Student: A glycine lies in the middle of the binding site, a spot with no side chain on a helix otherwise lined with leucines and polar residues. It belongs to our target, a phage gp6-like head-tail connector protein.

The target's sequence is: MIALELAKLHARIDGDEEDTLLQLLLDGAVEHCRAYLNCPLYADEQEQVAGEAAGDTEGVVLNKDIQTAILLTFSWRYAHREDTAERPLAADRLLDKYRKRPGV

The starting minibinder, 77 residues long, is: SLKREIEDYLEYVKYERRENTRPVISKKLDRAINLAKDILKEIKDVLAAGDDDMGEKKRKVQRKLDILYLAVDLFLQ

Computed backbone of the complex, before any changes:
């Protein structure tokens, strides 16, 4: 969905010693944003077509806003890896217009 | 100790894996379990070698464990 090298560049991470773990962190950032969106998140239109054929009709395709939210989530967690409580508000603002809310 | 911390964490992730049956989450927790096992092997090797740079090698292992903590936390939130 998002290249690890782009995430590393955004977070200013040098070297490749931690790449397998950083990939898992990036996957976590993607799932975290998807959970906030409260709908399926497709990497591209081809995945959307397949997901809709399988009955998932309210998903969203990755766009620059969602990509930036994921990168912010990844970078924030990495930079604040000693703190676990904080969520970047900028990421939430980028996701809000795509978010599915219960009872809305 | 760091070794014991990793052993305890591995058991915690195994517990969470049993509790999560959705394939997207369970596959990532399976990966997390394997990474925890790799980190445990790494600390065992560092301790067995006993080299002059053991302190630095322990800090690198701790950093890997910290990243794993953050990743699993994002999946479980």
């Amino acid at each position: 969905m998002i290249a690890l090298e782009l995430a590393k560049l955004h977070a200013r991470i040098d070297g490749d010693e931690e790449d397998t773990l950083l990939q898992l962190l990036l996957d976590g950032a993607v799932e975290h944003c998807r959970a906030y969106l409260n709908c399926p998140l497709y990497a591209d239109e081809q995945e959307q077509v397949a997901g809709e054929a399988a009955g998932d009709t309210e998903g969203v395709v990755l766009n620059k806003d969602i990509q930036t939210a994921i990168l912010l989530t990844f970078s924030w967690r990495y930079a604040h890896r000693e703190d676990t409580a904080e969520r970047p508000l900028a990421a939430d603002r980028l996701l809000d217009k795509y978010r599915k809310r219960p009872g809305v | 100790s760091l070794k014991r911390e990793i052993e305890d964490y591995l058991e915690y992730v195994k517990y969470e894996r049993r509790e999560n049956t959705r394939p997207v989450i369970s596959k990532k927790l399976d990966r997390a379990i394997n990474l925890a096992k790799d980190i445990l092997k790494e600390i065992k090797d560092v301790l067995a070698a006993g080299d002059d740079d053991m302190g630095e090698k322990k800090r690198k292992v701790q950093r890997k464990l910290d990243i794993l903590y953050l990743a699993v936390d994002l999946f479980l939130q």

How do they meet?

Tutor: None of these binders has been made or assayed, so every structure and binding effect here is a prediction. Your glycine is target G28, covered by L74 and F75 of the binder's third helix. Binder helices 2 and 3 also lie against a hydrophobic strip formed by target L21, L22, L24 and L25. Around it, binder K28, R63 and D73 form salt bridges with target D27, E18 and R77, respectively.

Student: Let's call the best binder so far the working design, and make each step's edits on it. What does A71Q do?

Tutor: It comes out far behind in the prediction. Binder A71, on helix 3, rests against target L24 and L25, whereas the glutamine variant has no reliable bound arrangement. A longer, polar side chain probably cannot fit where a methyl group meets leucines.

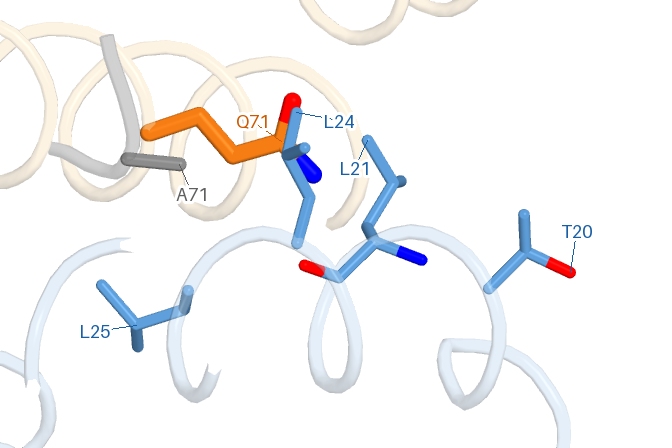
A71Q is overlaid on the earlier design's pose, with the old side chain gray, the new one orange, and target T20, L21, L24 and L25 blue. In every panel, a dashed line is a polar contact in that particular model; only those that persist from model to model count as bonds in the text.

Student: What about K64L with L74A?

Tutor: That pair also falls far behind. On helix 3, binder K64 touches target L21, and binder L74 covers target G28, A29, H32 and R77. The variant cannot be placed with confidence. Alanine may leave a hollow over the glycine, but either edit could be responsible.

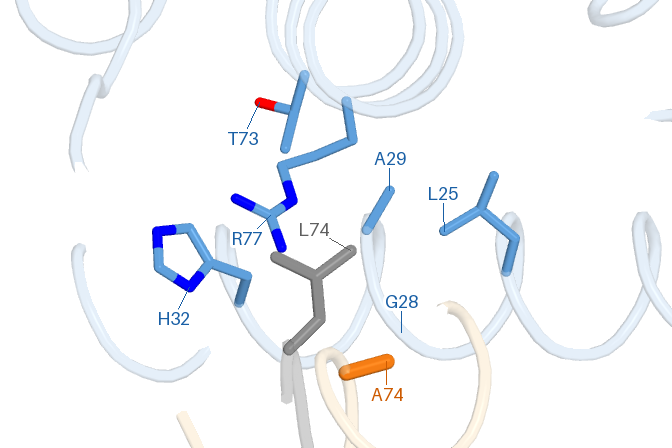
L74A is superimposed on the earlier pose near target G28, A29, H32 and R77.

Student: How do A32I and I67M fare together?

Tutor: The prediction puts them far behind. Binder A32, on helix 2, only grazes target L24, while binder I67, on helix 3, nestles against target E18, L21 and L22. No dependable complex emerges afterward. Added bulk at 32 or a longer, more flexible chain at 67 might disturb the fit.

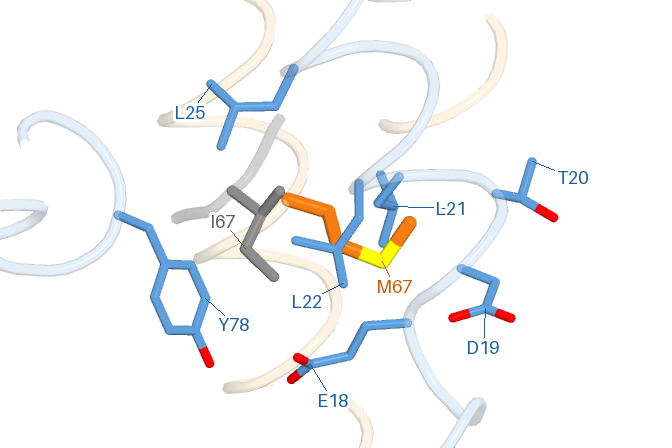
I67M is laid onto the earlier pose beside target E18, L21, L22 and Y78.

Student: And L74W alone?

Tutor: It comes out far behind. The leucine's seat over target G28 and A29, flanked by H32 and R77, gives way to an uncertain placement. Those small target residues offer a shallow recess, and tryptophan's double ring is probably too large for it.

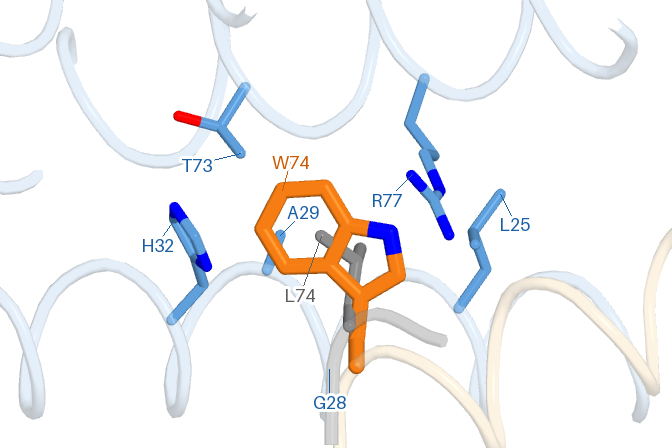
L74W is shown with target G28, A29, H32 and R77.

Student: What happens with K64F?

Tutor: This too lands far behind, without a trustworthy pose. Binder K64 lies against target L21, which might seem to invite a hydrophobic replacement. But lysine offers a flexible hydrocarbon stem while keeping its charged tip in water, and a rigid ring may be unable to follow that path.

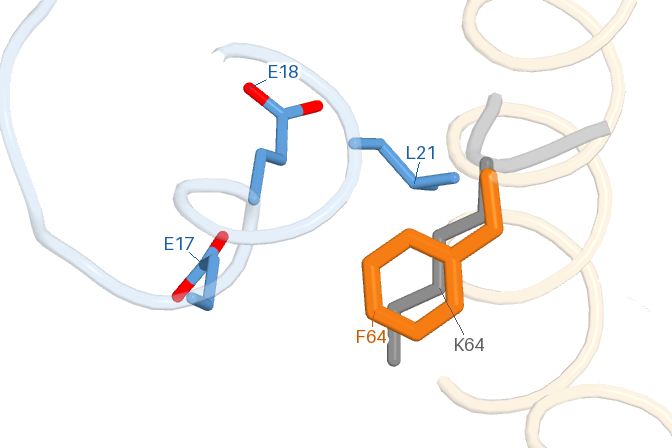
K64F appears beside target E17, E18 and L21.

Student: Does R63K change anything?

Tutor: It comes out about level, so the working design keeps arginine. At this helix 3 position, both residues lean on target E18, form a salt bridge with it and hydrogen-bond to target Y78. Lysine also avoids the nearby positive charge of target R81, though with no evident gain.

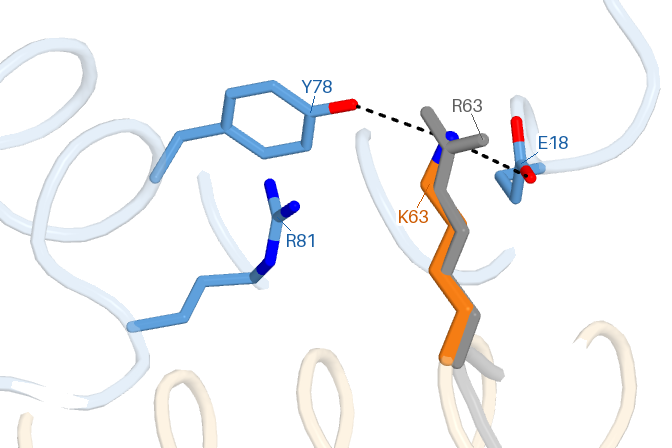
R63K is drawn with target E18, Y78 and R81.

Student: Suppose the step is R22M plus L68A?

Tutor: The result is far behind in the prediction. Binder R22, in a loop, sits near the similarly charged target R34, and binder L68, on helix 3, touches target L21. The variant finds no convincing placement. Lost leucine packing may outweigh any relief from repulsion, although the edits aren't separated here.

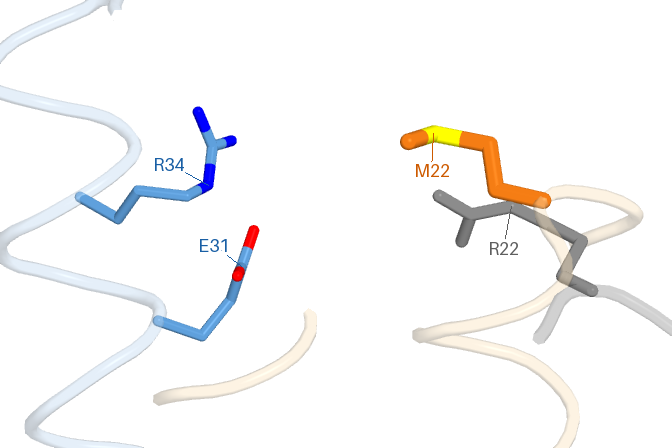
R22M is shown near target E31 and R34.

Student: What does F75L do?

Tutor: It comes out ahead and joins the working design. Binder F75, near the end of helix 3, spreads across target L24, D27, G28 and E31. Leucine keeps only the contacts with target L24 and G28. It plausibly preserves the useful nonpolar packing without pressing a ring against acidic side chains that prefer water.

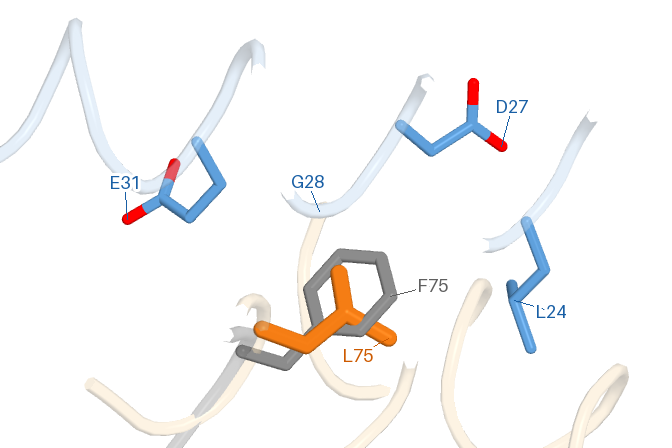
F75L is pictured against target L24, D27, G28 and E31.

Student: How about I25V with R63E?

Tutor: They come out behind the new working design. On binder helix 2, valine touches target E31 just as isoleucine does. Glutamate at binder 63, however, loses the salt bridge to target E18 and the hydrogen bond to target Y78, and sets a negative charge beside that same E18. The charge reversal is the likelier cause, though valine could contribute.

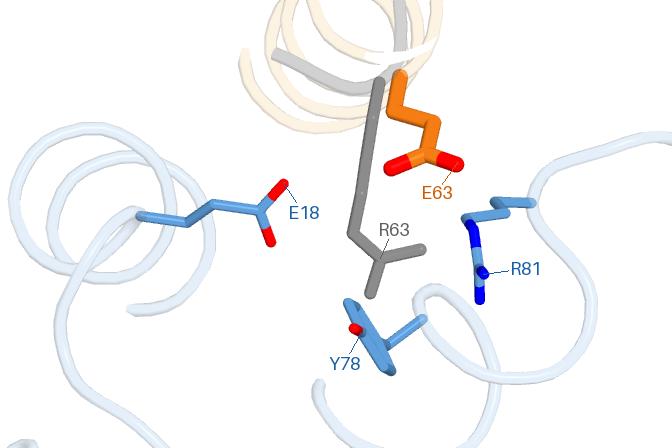
R63E appears with target E18, Y78 and R81.

Student: And L70A together with Q77N?

Tutor: The prediction puts this pair ahead, and both edits are carried forward. Binder L70, on helix 3, lies against target R77 and R81, and alanine keeps only the former. At the binder's tail, glutamine rests on target H32, which asparagine merely brushes. Meanwhile binder I67 gains contact with target L25 and Y78, and binder L74 with target T73. Shorter side chains may let the helix settle more snugly, but neither edit can take the credit alone.

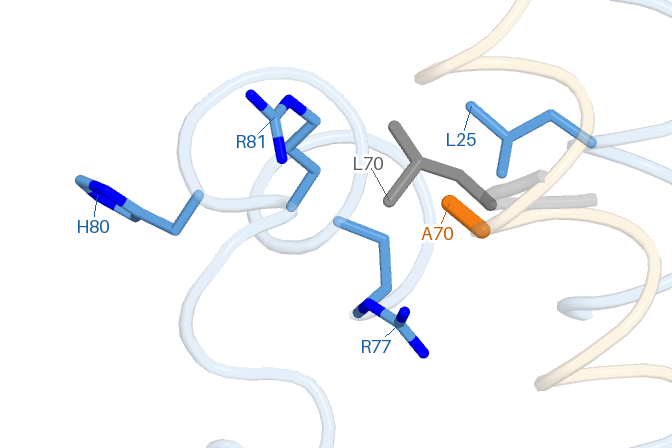
L70A is shown among target L25, R77, H80 and R81.

Student: What comes of D52E?

Tutor: It finishes roughly even and isn't kept. Neither acid at this binder loop position makes lasting contact with the target. Elsewhere, binder N77 gains a backbone hydrogen bond to target H32 and binder I67 loses touch with target L25, shifts that the edited residue's contacts don't explain.

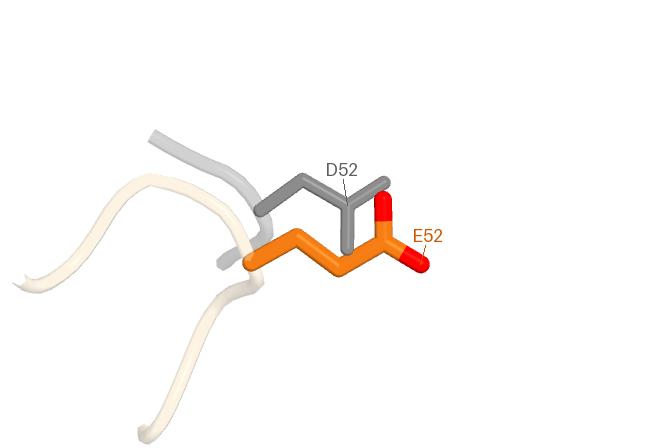
D52E is shown with no target residue near enough to draw.

Student: What about R63P?

Tutor: That one falls behind. Proline scarcely reaches target E18, so arginine's salt bridge is gone, as is its hydrogen bond to target Y78. Binder L35 and I67 also lose their contacts with target L24 and L25, respectively, and binder D66 ends up near the negative charge of target E82. Lacking a backbone NH, proline may distort helix 3 as well.

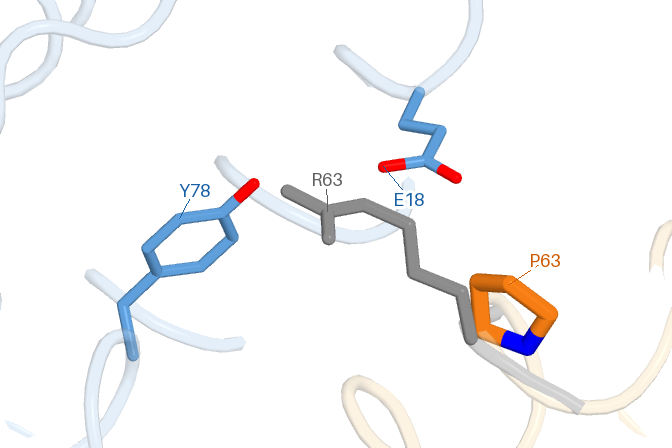
R63P is drawn beside target E18 and Y78.

Student: How does R18K with L74F compare?

Tutor: It comes out behind in the prediction. Binder position 18, on helix 1, has no persistent target contact with either residue. Phenylalanine at 74 keeps the leucine's partners, target G28, A29, H32, T73 and R77, and adds target L25. The contacts alone don't account for the setback.

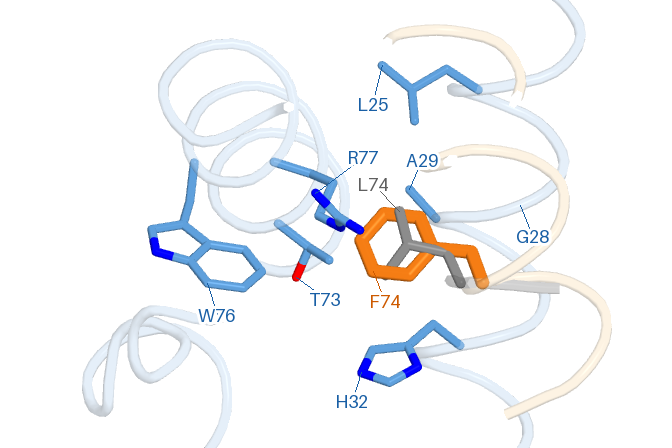
L74F appears among target L25, G28, A29, H32, T73, W76 and R77.

Student: And I67H with A70W?

Tutor: These trail the working design too. Binder I67 touches target E18, L21, L22, L25 and Y78; histidine retains only L21 and Y78, adding a hydrogen bond to the tyrosine's backbone. Tryptophan at 70 keeps alanine's contact with target R77 and reaches target E82. The salt bridges from binder R63 to target E18 and from binder D73 to target R77 both vanish. The new contacts apparently fail to repay the lost packing and charge pairing.

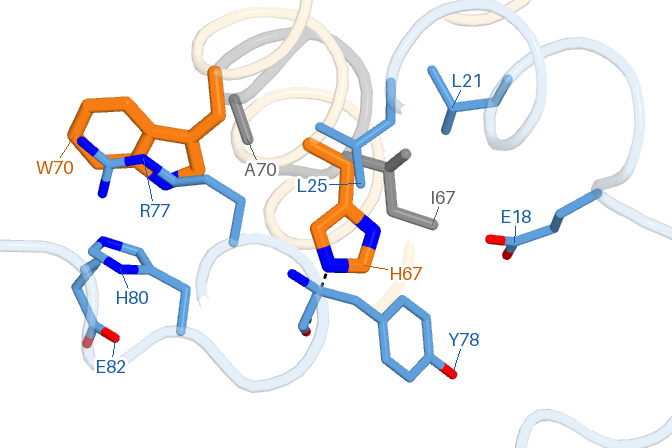
I67H and A70W are shown with target E18, L21, L25, R77, Y78 and E82.

Student: Where does R22S land?

Tutor: About level, so arginine stays. In the working design, binder R22 forms a salt bridge with target E31 but also sits near the positive target R34. Serine makes no steady contact, so perhaps losing an attraction and a repulsion together cancels out.

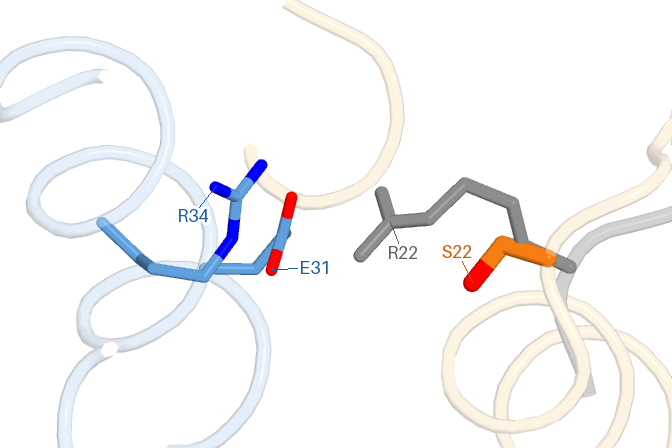
R22S is pictured near target E31 and R34.

Student: What does L74F do by itself?

Tutor: It comes out behind, so this edit needs no help from R18K to set the design back. Again the ring keeps leucine's contacts and adds target L25. Taken with the tryptophan result, this suggests that the recess at target G28 suits leucine's shape better than an aromatic ring. Touching more residues need not mean fitting better.

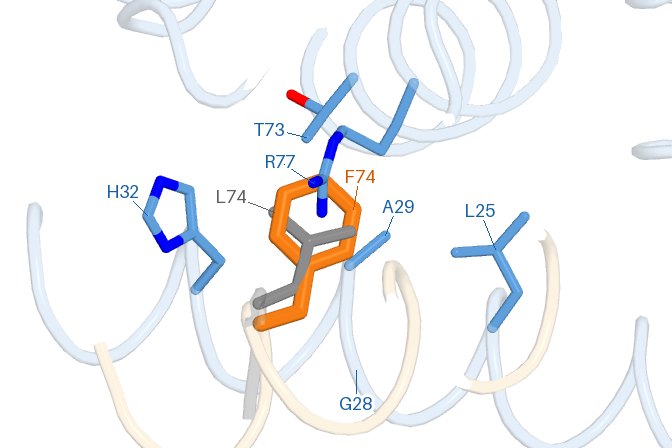
L74F is drawn against target L25, G28, A29, H32, T73 and R77.

Student: What about R22E with A71F?

Tutor: The pair drops far behind, with no credible bound pose. It replaces the binder arginine that pairs with target E31 and the alanine tucked against target L24 and L25. Since serine is tolerated at 22 and glutamine is not at 71, crowding by the ring seems likelier, though glutamate might also repel target E31.

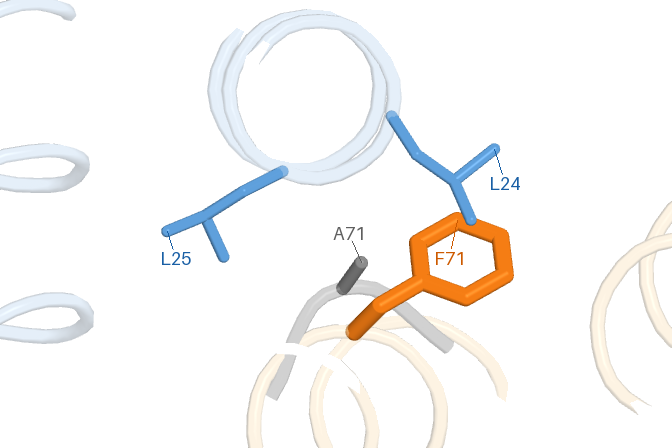
A71F appears beside target L24 and L25.

Student: And A71R?

Tutor: It comes out far behind in the prediction. Alanine's close contact with target L24 and L25 again gives way to an unreliable placement. Arginine brings both length and charge to a nonpolar spot, and lack of room would explain glutamine, phenylalanine and arginine alike.

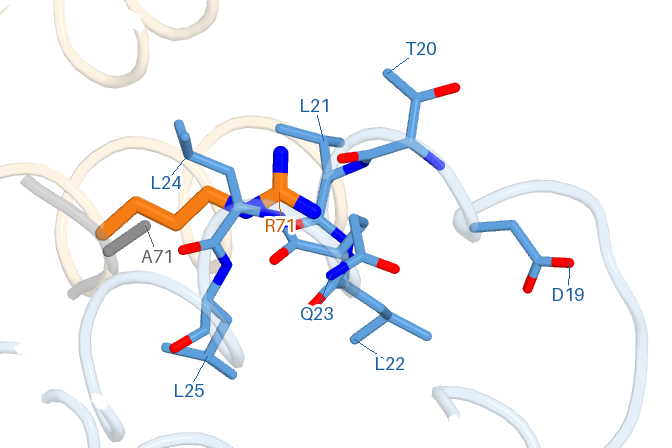
A71R is overlaid on the earlier pose near target T20, L21, L24 and L25.

Student: Which design is best overall?

Tutor: The one carrying L70A, F75L and Q77N. It comes out far ahead of the start, and its interface is predicted with confidence.

Its sequence is: SLKREIEDYLEYVKYERRENTRPVISKKLDRAINLAKDILKEIKDVLAAGDDDMGEKKRKVQRKLDILYAAVDLLLN

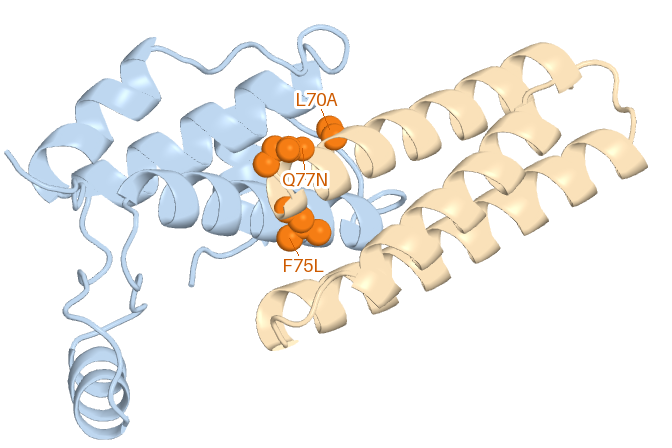
The whole final complex shows the target in pale blue and the binder in pale orange, with side chains that differ from the start as orange spheres.

Student: So what does this target want from a binder?

Tutor: The predictions favor a closely seated helix 3 with modest aliphatic side chains. That means alanine at binder 71 against target L24 and L25, leucines at binder 74 and 75 over target G28, and isoleucine at binder 67 in the leucine strip. Binder L35, K64 and L68 complete the packing around target L21. Alanine at binder 70 and asparagine at 77 are favored as a pair.

Around that core, the predictions favor complementary charges. Binder 63 can be arginine or lysine, reaching target E18 and Y78. Binder K28 and D73 keep their modelled salt bridges to target D27 and R77, although no edit probes them directly. Binder loop positions 22 and 52 allow some freedom.

What they disfavor is a large residue at binder 71, an aromatic ring at 64, 74 or 75, and proline or, probably, an acid at 63. On this surface, better predicted binding seems to come from side chains small enough to let the helices lie close while the central packing stays intact.